# A nanobody against a short-chain dehydrogenase

Target, a short-chain dehydrogenase from a Verrucomicrobiota bacterium (possibly one domain of it): MKIEGCSALITGASAGIGREFARQLATRARTLVLVARREQRLNELRDELRNRNAHLSVHARVVDLCDKSQIDELVRWLEENKINIDFLINNAGPHC

Starting nanobody: QVQLQESGGGLVQAGGSLRLSCVASGRSISDDMVVWFRQAPGKERKFVAAILEDITIYAESVKGRFTISRDNAKNTVHLQMNSLKPEDTAVYYCHSQDTRSWDGYWGKGTQVTVSS

Folding the sequences together gives this model.
């Protein structure tokens, strides 16, 4: 199963379908990288998912995806932390 | 190159059913996240349903009435719409998101009109 034990990056993760994907993946994935603009809601979700699955590696990254330098920073962070994304769930939509 | 084509829309009376199809060409969408959106005149485009692998997600307003499914042999995603209501009237669009890149593809839309 492609989803079990995966590393997923989810944009728009603090609300809507991005949040629902994060919740459904939390018990099946190994790593979740949650990306959104709003830090408080994103951190609340990260903590929720850690409580659901103590074995989940979950990271909250505050990123404005309309800003290329912040996207570049996110990519560098993934590389530095050796996170290989199996699923990119791009749910932020056109916000630029 | 990559094209999504929606079909199956039309006029139906309240309580009726329609089955929408989104057929892709130019690439396989079997590994994509595919999302149905709808847009009523003068309104913002709104989420309806999504499928990725065996995960399905529905807007609250359609849970229990709509079912999203995938036929990978035909490179197609379906939206079965039952118990239709006038407020379901909209142009329905499919969107396919490649999960290995930032690339996404939109269909041209299909009109659904539910008369009372």

The site on the target spans a helix carrying Ile17, Glu20, Phe21, Gln24 and Leu25, a strand running from Phe87 to Asn90, and nearby loops, including the N terminus. Residues are numbered sequentially along each chain, without an antibody numbering scheme. All structures and binding outcomes here come from computation, not from laboratory measurement.

Each mutant is made from and compared with the current lead, initially the starting nanobody. Mutations are always in the binder, and they carry forward only when a mutant becomes the lead.

## CDR2 and its surroundings

The first mutant changes Ile57 to Arg, at a CDR2 position that rests on Glu20 and Phe21 of the target helix. It is predicted to bind far worse, and no reliable binding arrangement emerges. Although arginine could in principle pair with the glutamate, a flexible, charged side chain is probably a poor cover for the neighbouring aromatic ring.

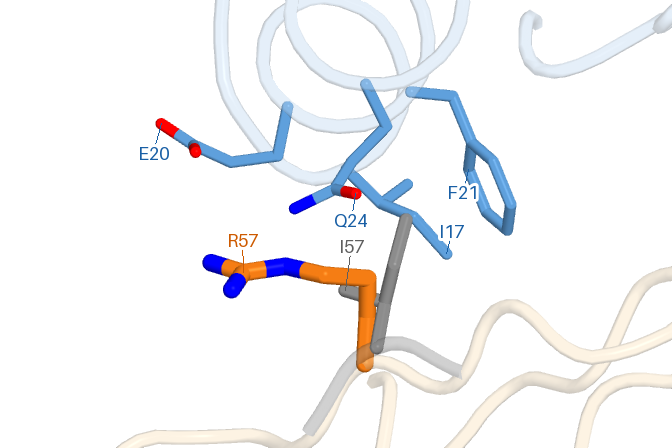
Ile57 to Arg beside target Ile17, Glu20, Phe21 and Gln24, with the old side chain gray, the new one orange and target residues blue. These views use one predicted model apiece and draw its polar contacts as dashes; the text goes by what most predictions agree on, which may be fewer bonds.

Next, Met33 to Trp in CDR1 is paired with Thr56 to Ser in CDR2. The methionine lies against target Phe21 and Ile89, while the threonine only grazes target Gln24. Predicted binding is essentially unchanged. Both replacements keep those contacts, and binder Gln97 gains hydrogen bonds to the target backbone, but binder Ala50 leaves target Phe21. Gains and losses may cancel.

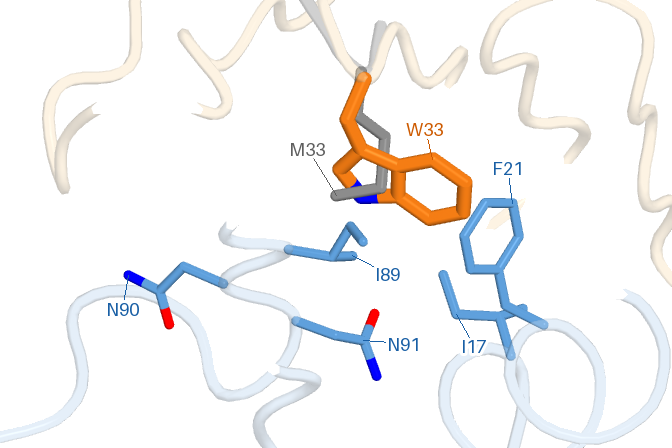
Met33 to Trp among target Phe21, Ile89, Asn90 and Asn91.

Leu52 to Ala and Asp54 to Glu alter two CDR2 residues. The leucine sits among target Phe21, Phe87 and Ile89, and the aspartate forms a salt bridge with target Arg28. This mutant is predicted to bind more weakly. Alanine reaches only Phe21, and glutamate loses the salt bridge despite keeping the charge. Either loss could explain the result.

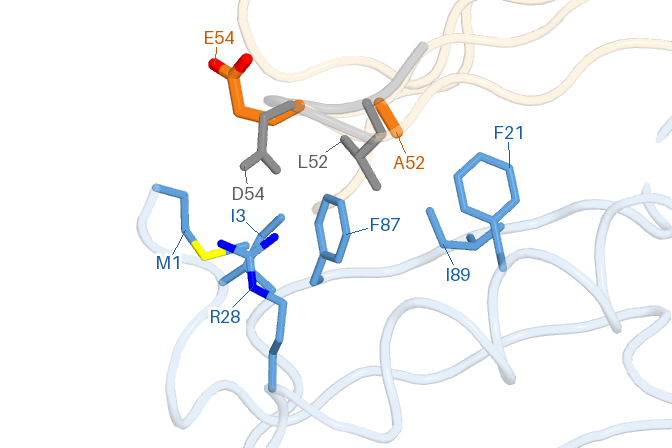
Leu52 to Ala and Asp54 to Glu near target Phe21, Arg28, Phe87 and Ile89.

Thr56 to Ser, at the residue that grazes target Gln24, now appears alone. It is predicted to be tolerated. Serine makes the same marginal contact, suggesting that the threonine methyl group contributes little.

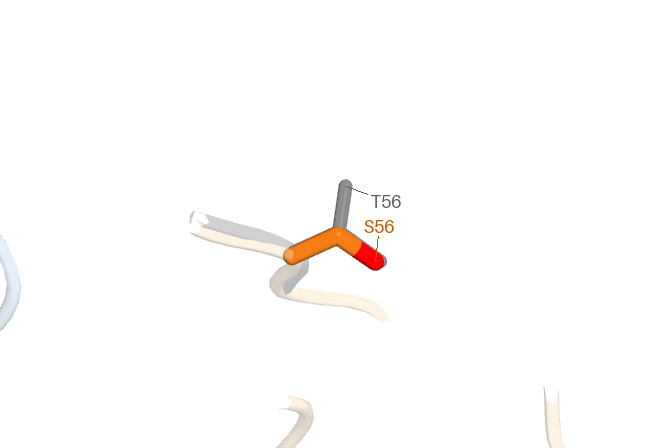
Thr56 to Ser, with no target residue close enough to be drawn.

Ala50 to Tyr comes with Leu52 to Val. Both original residues touch target Phe21, and the leucine also meets target Phe87 and Ile89. Predicted binding is greatly reduced. Tyrosine reaches target Ile17 and hydrogen bonds to target Asn91, but valine loses Ile89, and binder Met33 and Gln97 lose their packing against the target. The large ring may displace its neighbours, though the shorter valine could share the blame.

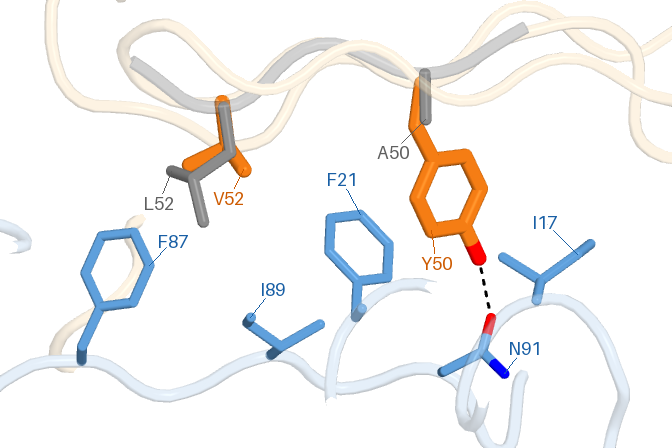
Ala50 to Tyr and Leu52 to Val near target Ile17, Phe21, Phe87, Ile89 and Asn91.

Asp54 to Tyr replaces the salt-bridge partner of target Arg28. The mutant is predicted to bind worse. Tyrosine lies against the arginine and hydrogen bonds to it, but these neutral contacts apparently cannot replace a charge pair. Together with the glutamate mutant, this suggests that both charge and reach matter here.

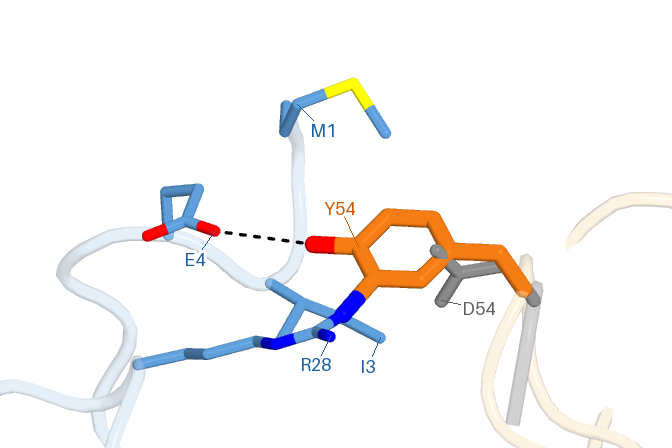
Asp54 to Tyr near target Ile3 and Arg28.

Leu52 to Phe, in the cluster of target Phe21, Phe87 and Ile89, is combined with Gln97 to Thr, at a CDR3 residue touching target Asn90. The pair is predicted to be tolerated. Phenylalanine keeps the leucine's partners and adds target Met1 and Ile3, whereas threonine makes no lasting contact. A gain at one position may offset a loss at the other.

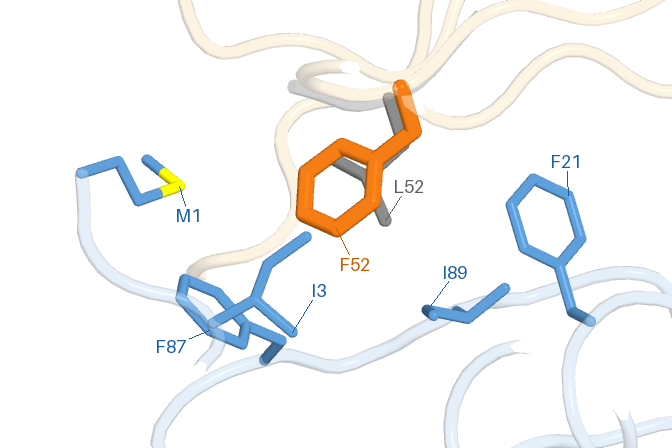
Leu52 to Phe among target Met1, Ile3, Phe21, Phe87 and Ile89.

The next mutant carries Ile55 to Thr and Thr99 to Phe. Ile55 nestles among target Ile3, Phe21, Gln24 and Leu25. Thr99, in CDR3, rests on target Phe87 and makes a backbone-to-backbone hydrogen bond with target Leu88. The combination is predicted to be severely damaging, and the binder cannot be placed with confidence. A smaller, polar residue in a greasy hollow and a bulky ring beside the strand are both plausible causes.

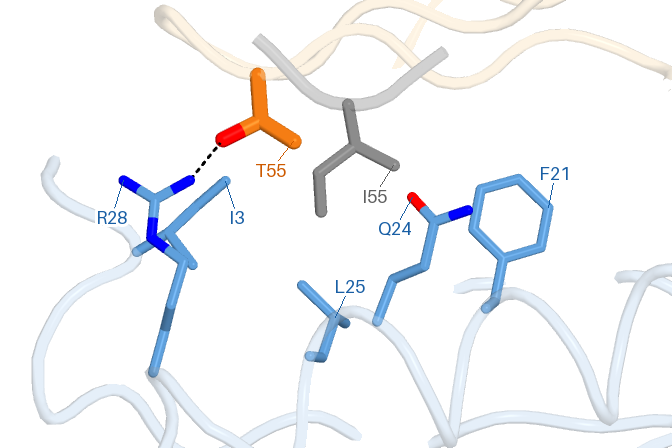
Ile55 to Thr beside target Ile3, Phe21, Gln24 and Leu25.

## The target's N terminus

Glu53 to Arg reverses a CDR2 charge lying against target Ile3 and Phe87, while Ile55 to Met changes the residue among target Ile3, Phe21, Gln24 and Leu25. Predicted binding stays about the same. Methionine keeps the isoleucine's partners. Arginine retains Ile3, loses Phe87 and hydrogen bonds to the backbone of target Met1, and the backbone of binder Thr56 bonds to target Gln24. Position 53 seems not to require a negative charge.

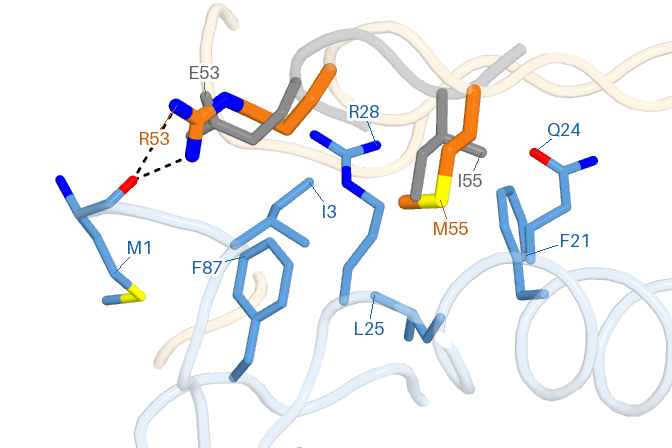
Glu53 to Arg and Ile55 to Met near target Met1, Ile3, Phe21, Leu25 and Phe87.

Asp31 to Leu and Glu53 to Phe remove two acidic residues. Asp31, in CDR1, forms a salt bridge with target Lys2, and Glu53 touches target Ile3 and Phe87. This mutant is predicted to bind more tightly and becomes the current lead. Leucine only brushes target Met1, and binder Leu52 loses target Phe87, but phenylalanine keeps the glutamate's partners. An aromatic ring probably suits that nonpolar patch better than a carboxylate, although neither mutation is tested alone.

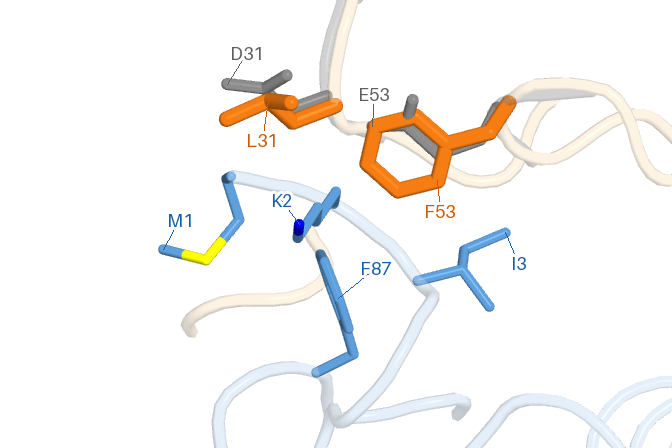
Asp31 to Leu and Glu53 to Phe near target Met1, Lys2, Ile3 and Phe87.

## CDR3 along the target strand

Thr99 to Val is paired with Gly104 to Gln. The threonine lies along target Phe87 and Leu88, while the glycine has no stable contact. Predicted binding is reduced. Valine preserves the packing and backbone hydrogen bond, glutamine skims target Asn90, and binder Gln97 and Arg100 gain contacts. The contacts do not explain the decline.

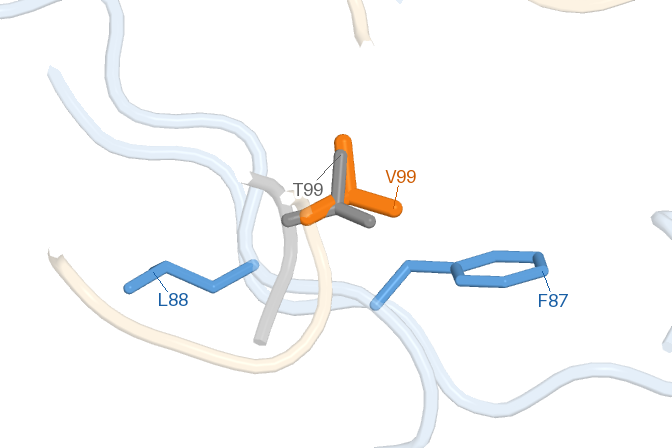
Thr99 to Val beside target Phe87 and Leu88.

Thr99 to Val, at the same strand contact, next accompanies Thr56 to Ile, at the fringe near target Gln24. The mutant is predicted to bind worse. Both residues keep their contacts, while binder Gln97 trades packing on target Asn90 for hydrogen bonds to the strand backbone. Suspicion falls on the valine, which this mutant shares with the previous one.

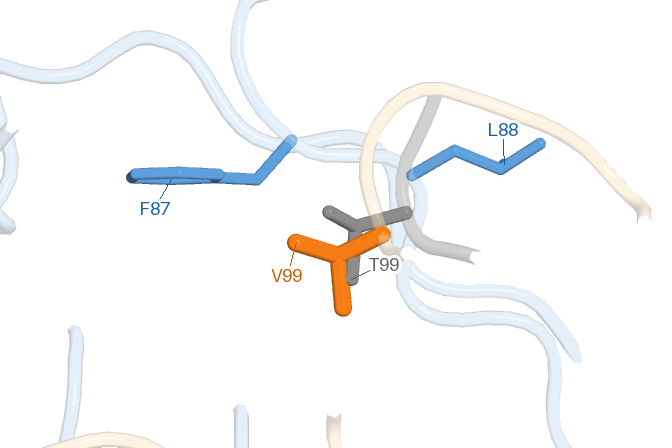
Thr99 to Val against target Phe87 and Leu88.

Thr99 to Phe and Trp102 to Thr change the residue beside target Phe87 and Leu88 and the ring covering target Thr11, Leu88 and Asn90. The mutant is predicted to bind much more weakly. Phenylalanine retains the contacts of position 99, but Thr102 reaches only Asn90. Losing the tryptophan's broad surface is a likely cause, though Phe99 also occurs in an earlier mutant with very poor predicted binding.

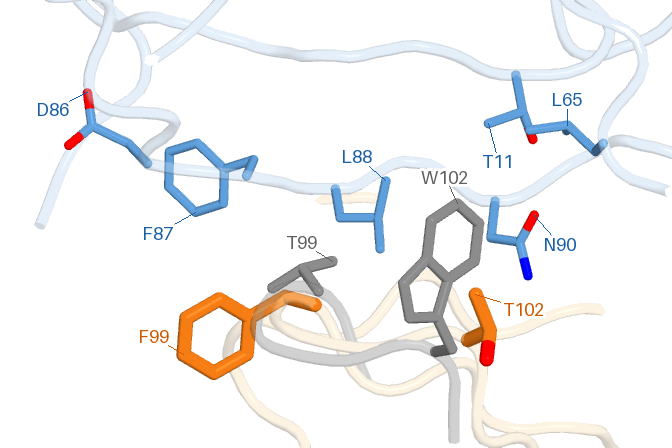
Thr99 to Phe and Trp102 to Thr near target Thr11, Phe87, Leu88 and Asn90.

Thr99 to Val is now made alone, isolating the residue that pairs with target Leu88 and touches target Phe87. It is predicted to be damaging. Both contacts survive, and binder Arg100 even gains target Met1. Valine has nearly the shape of threonine, with a methyl group in place of the hydroxyl, so the hydroxyl may help through solvation or by steadying the loop. This mutation could account for the declines in both valine double mutants.

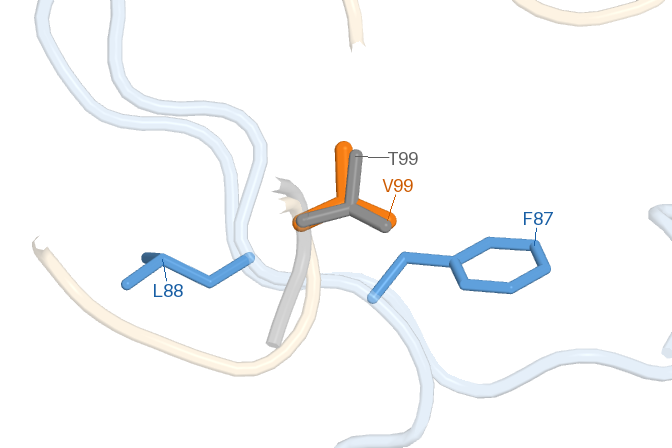
Thr99 to Val next to target Phe87 and Leu88.

## The loops between helix and strand

Met33 to Lys puts a charge on the CDR1 residue that touches target Phe21 and Ile89. The mutation is predicted to be advantageous, and this mutant becomes the current lead. Lysine gives up Ile89 but stays on Phe21, and it hydrogen bonds to target Asn91 and the backbone of target Asn90. Binder Gln97 also bonds to the backbone of target Leu88 and Asn90. Lysine probably fits because its hydrocarbon stem covers the ring while its amino group reaches polar partners, a combination neither methionine nor tryptophan shows here.

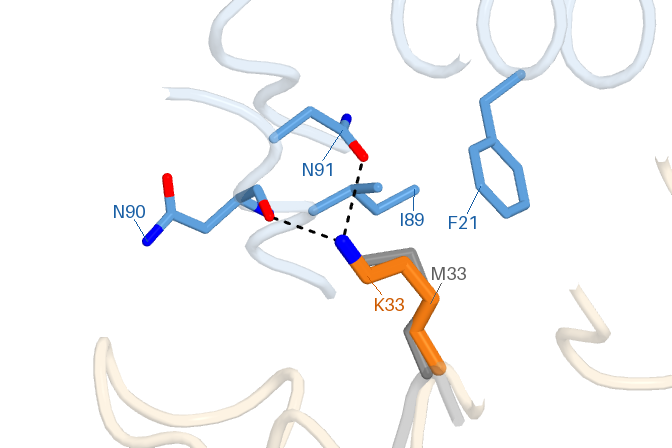
Met33 to Lys among target Phe21, Ile89, Asn90 and Asn91.

Ser101 to Gly removes a CDR3 side chain that scarcely meets target Leu88. Predicted binding is about unchanged. Glycine remains at the fringe, and binder Gln97 loses its hydrogen bond to Leu88, so neither that bond nor the serine side chain appears essential.

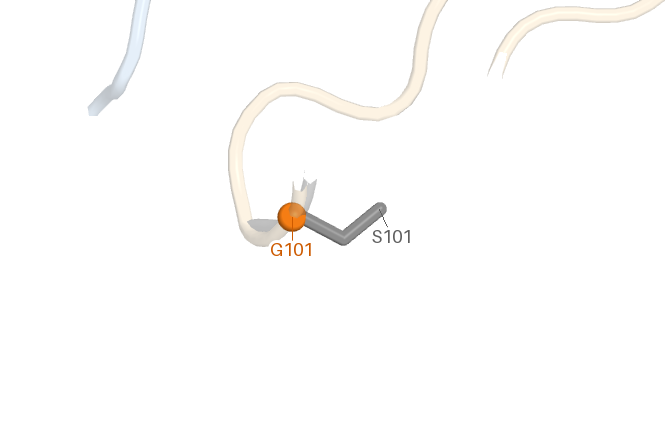
Ser101 to Gly, with no target residue near enough to be shown.

Ser28 to Ile, at a CDR1 position with no lasting target contact, joins Thr99 to Val beside target Phe87 and Leu88. The mutant is predicted to bind more weakly. Isoleucine finds no partner, and valine keeps the strand contacts. Binder Lys33 exchanges its bond to target Asn91 for packing on target Ile89, and contacts shift along the helix. The valine is again the likelier cause.

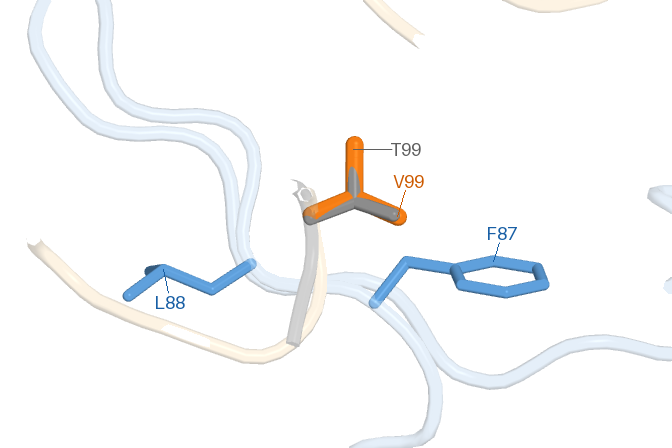
Thr99 to Val alongside target Phe87 and Leu88.

Leu52 to Phe is combined with Ile57 to Tyr. In the current lead, the leucine touches target Phe21 and Ile89, and the isoleucine touches target Glu20 and Phe21. Predicted binding is improved, making this mutant the current lead. Phenylalanine adds target Ile3, Leu25 and Phe87, while tyrosine extends along the helix to target Gly16 and Ile17. Both rings probably bury more nonpolar surface, but their shares cannot be separated.

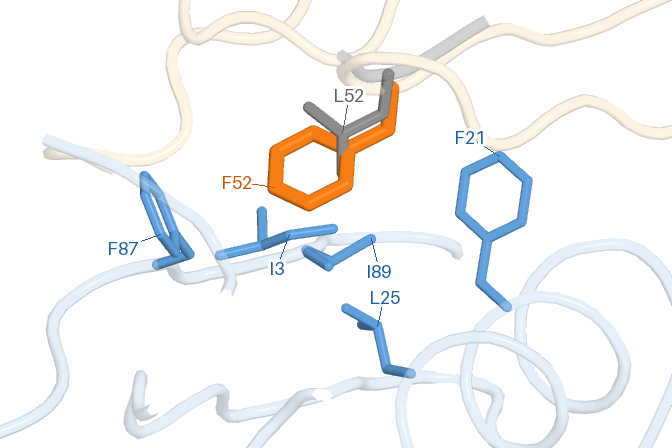
Leu52 to Phe among target Ile3, Phe21, Leu25, Phe87 and Ile89.

Thr56 to Leu and Thr99 to Met replace two threonines. The backbone of Thr56 now hydrogen bonds to target Gln24, while Thr99 lies against target Phe87 and Leu88 and pairs with the Leu88 backbone. This mutant is predicted to bind far worse. The backbone bonds persist, but methionine trades packing on Leu88 for target Met1, and binder Phe52 loses target Leu25. Another nonpolar replacement for Thr99 is a plausible cause, though the leucine may contribute.

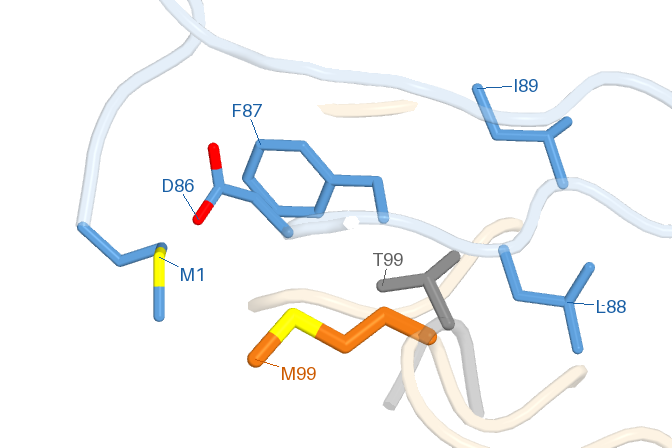
Thr99 to Met near target Met1, Phe87 and Leu88.

## The whole interface

The best design carries Asp31 to Leu, Met33 to Lys, Leu52 to Phe, Glu53 to Phe and Ile57 to Tyr. It is predicted to bind far better than the starting nanobody, with a confidently modelled interface.

Its sequence: QVQLQESGGGLVQAGGSLRLSCVASGRSISLDKVVWFRQAPGKERKFVAAIFFDITYYAESVKGRFTISRDNAKNTVHLQMNSLKPEDTAVYYCHSQDTRSWDGYWGKGTQVTVSS

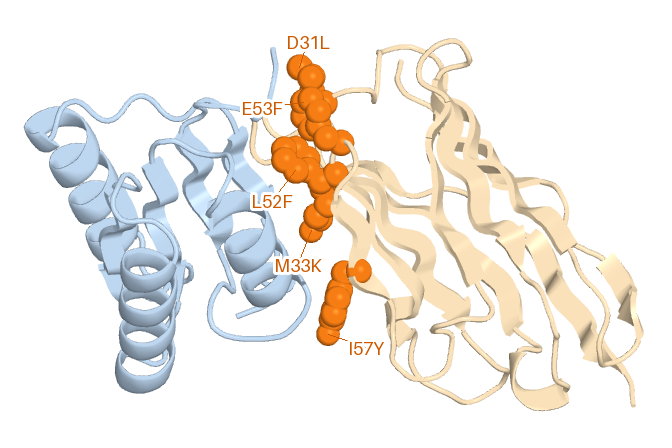
The final complex, with the target pale blue, the binder pale orange and side chains that differ from the start as orange spheres.

The predictions favor broad nonpolar coverage of target Phe21 and its neighbours Ile3, Ile17, Leu25, Phe87 and Ile89. The binder supplies this with aromatic rings at 52, 53 and 57 and an aliphatic residue at 55, alongside Phe47 and a small Ala50. Around that core, they favor well-placed polar groups: Asp54 against target Arg28, and Lys33 reaching target Asn90 and Asn91. Along the strand, the favored arrangement keeps Gln97 near the target backbone, Thr99 paired with target Leu88, and Trp102 over target Thr11, Leu88 and Asn90.

The salt bridge to target Lys2 appears dispensable, and small residues can be exchanged at binder positions 56 and 101. The predictions argue against arginine at 57, loss of the aspartate at 54 and nonpolar replacements for Thr99. With less certainty, since these mutations come only in pairs, they also disfavor a bulky residue at 50 and smaller side chains at 52, 55 or 102.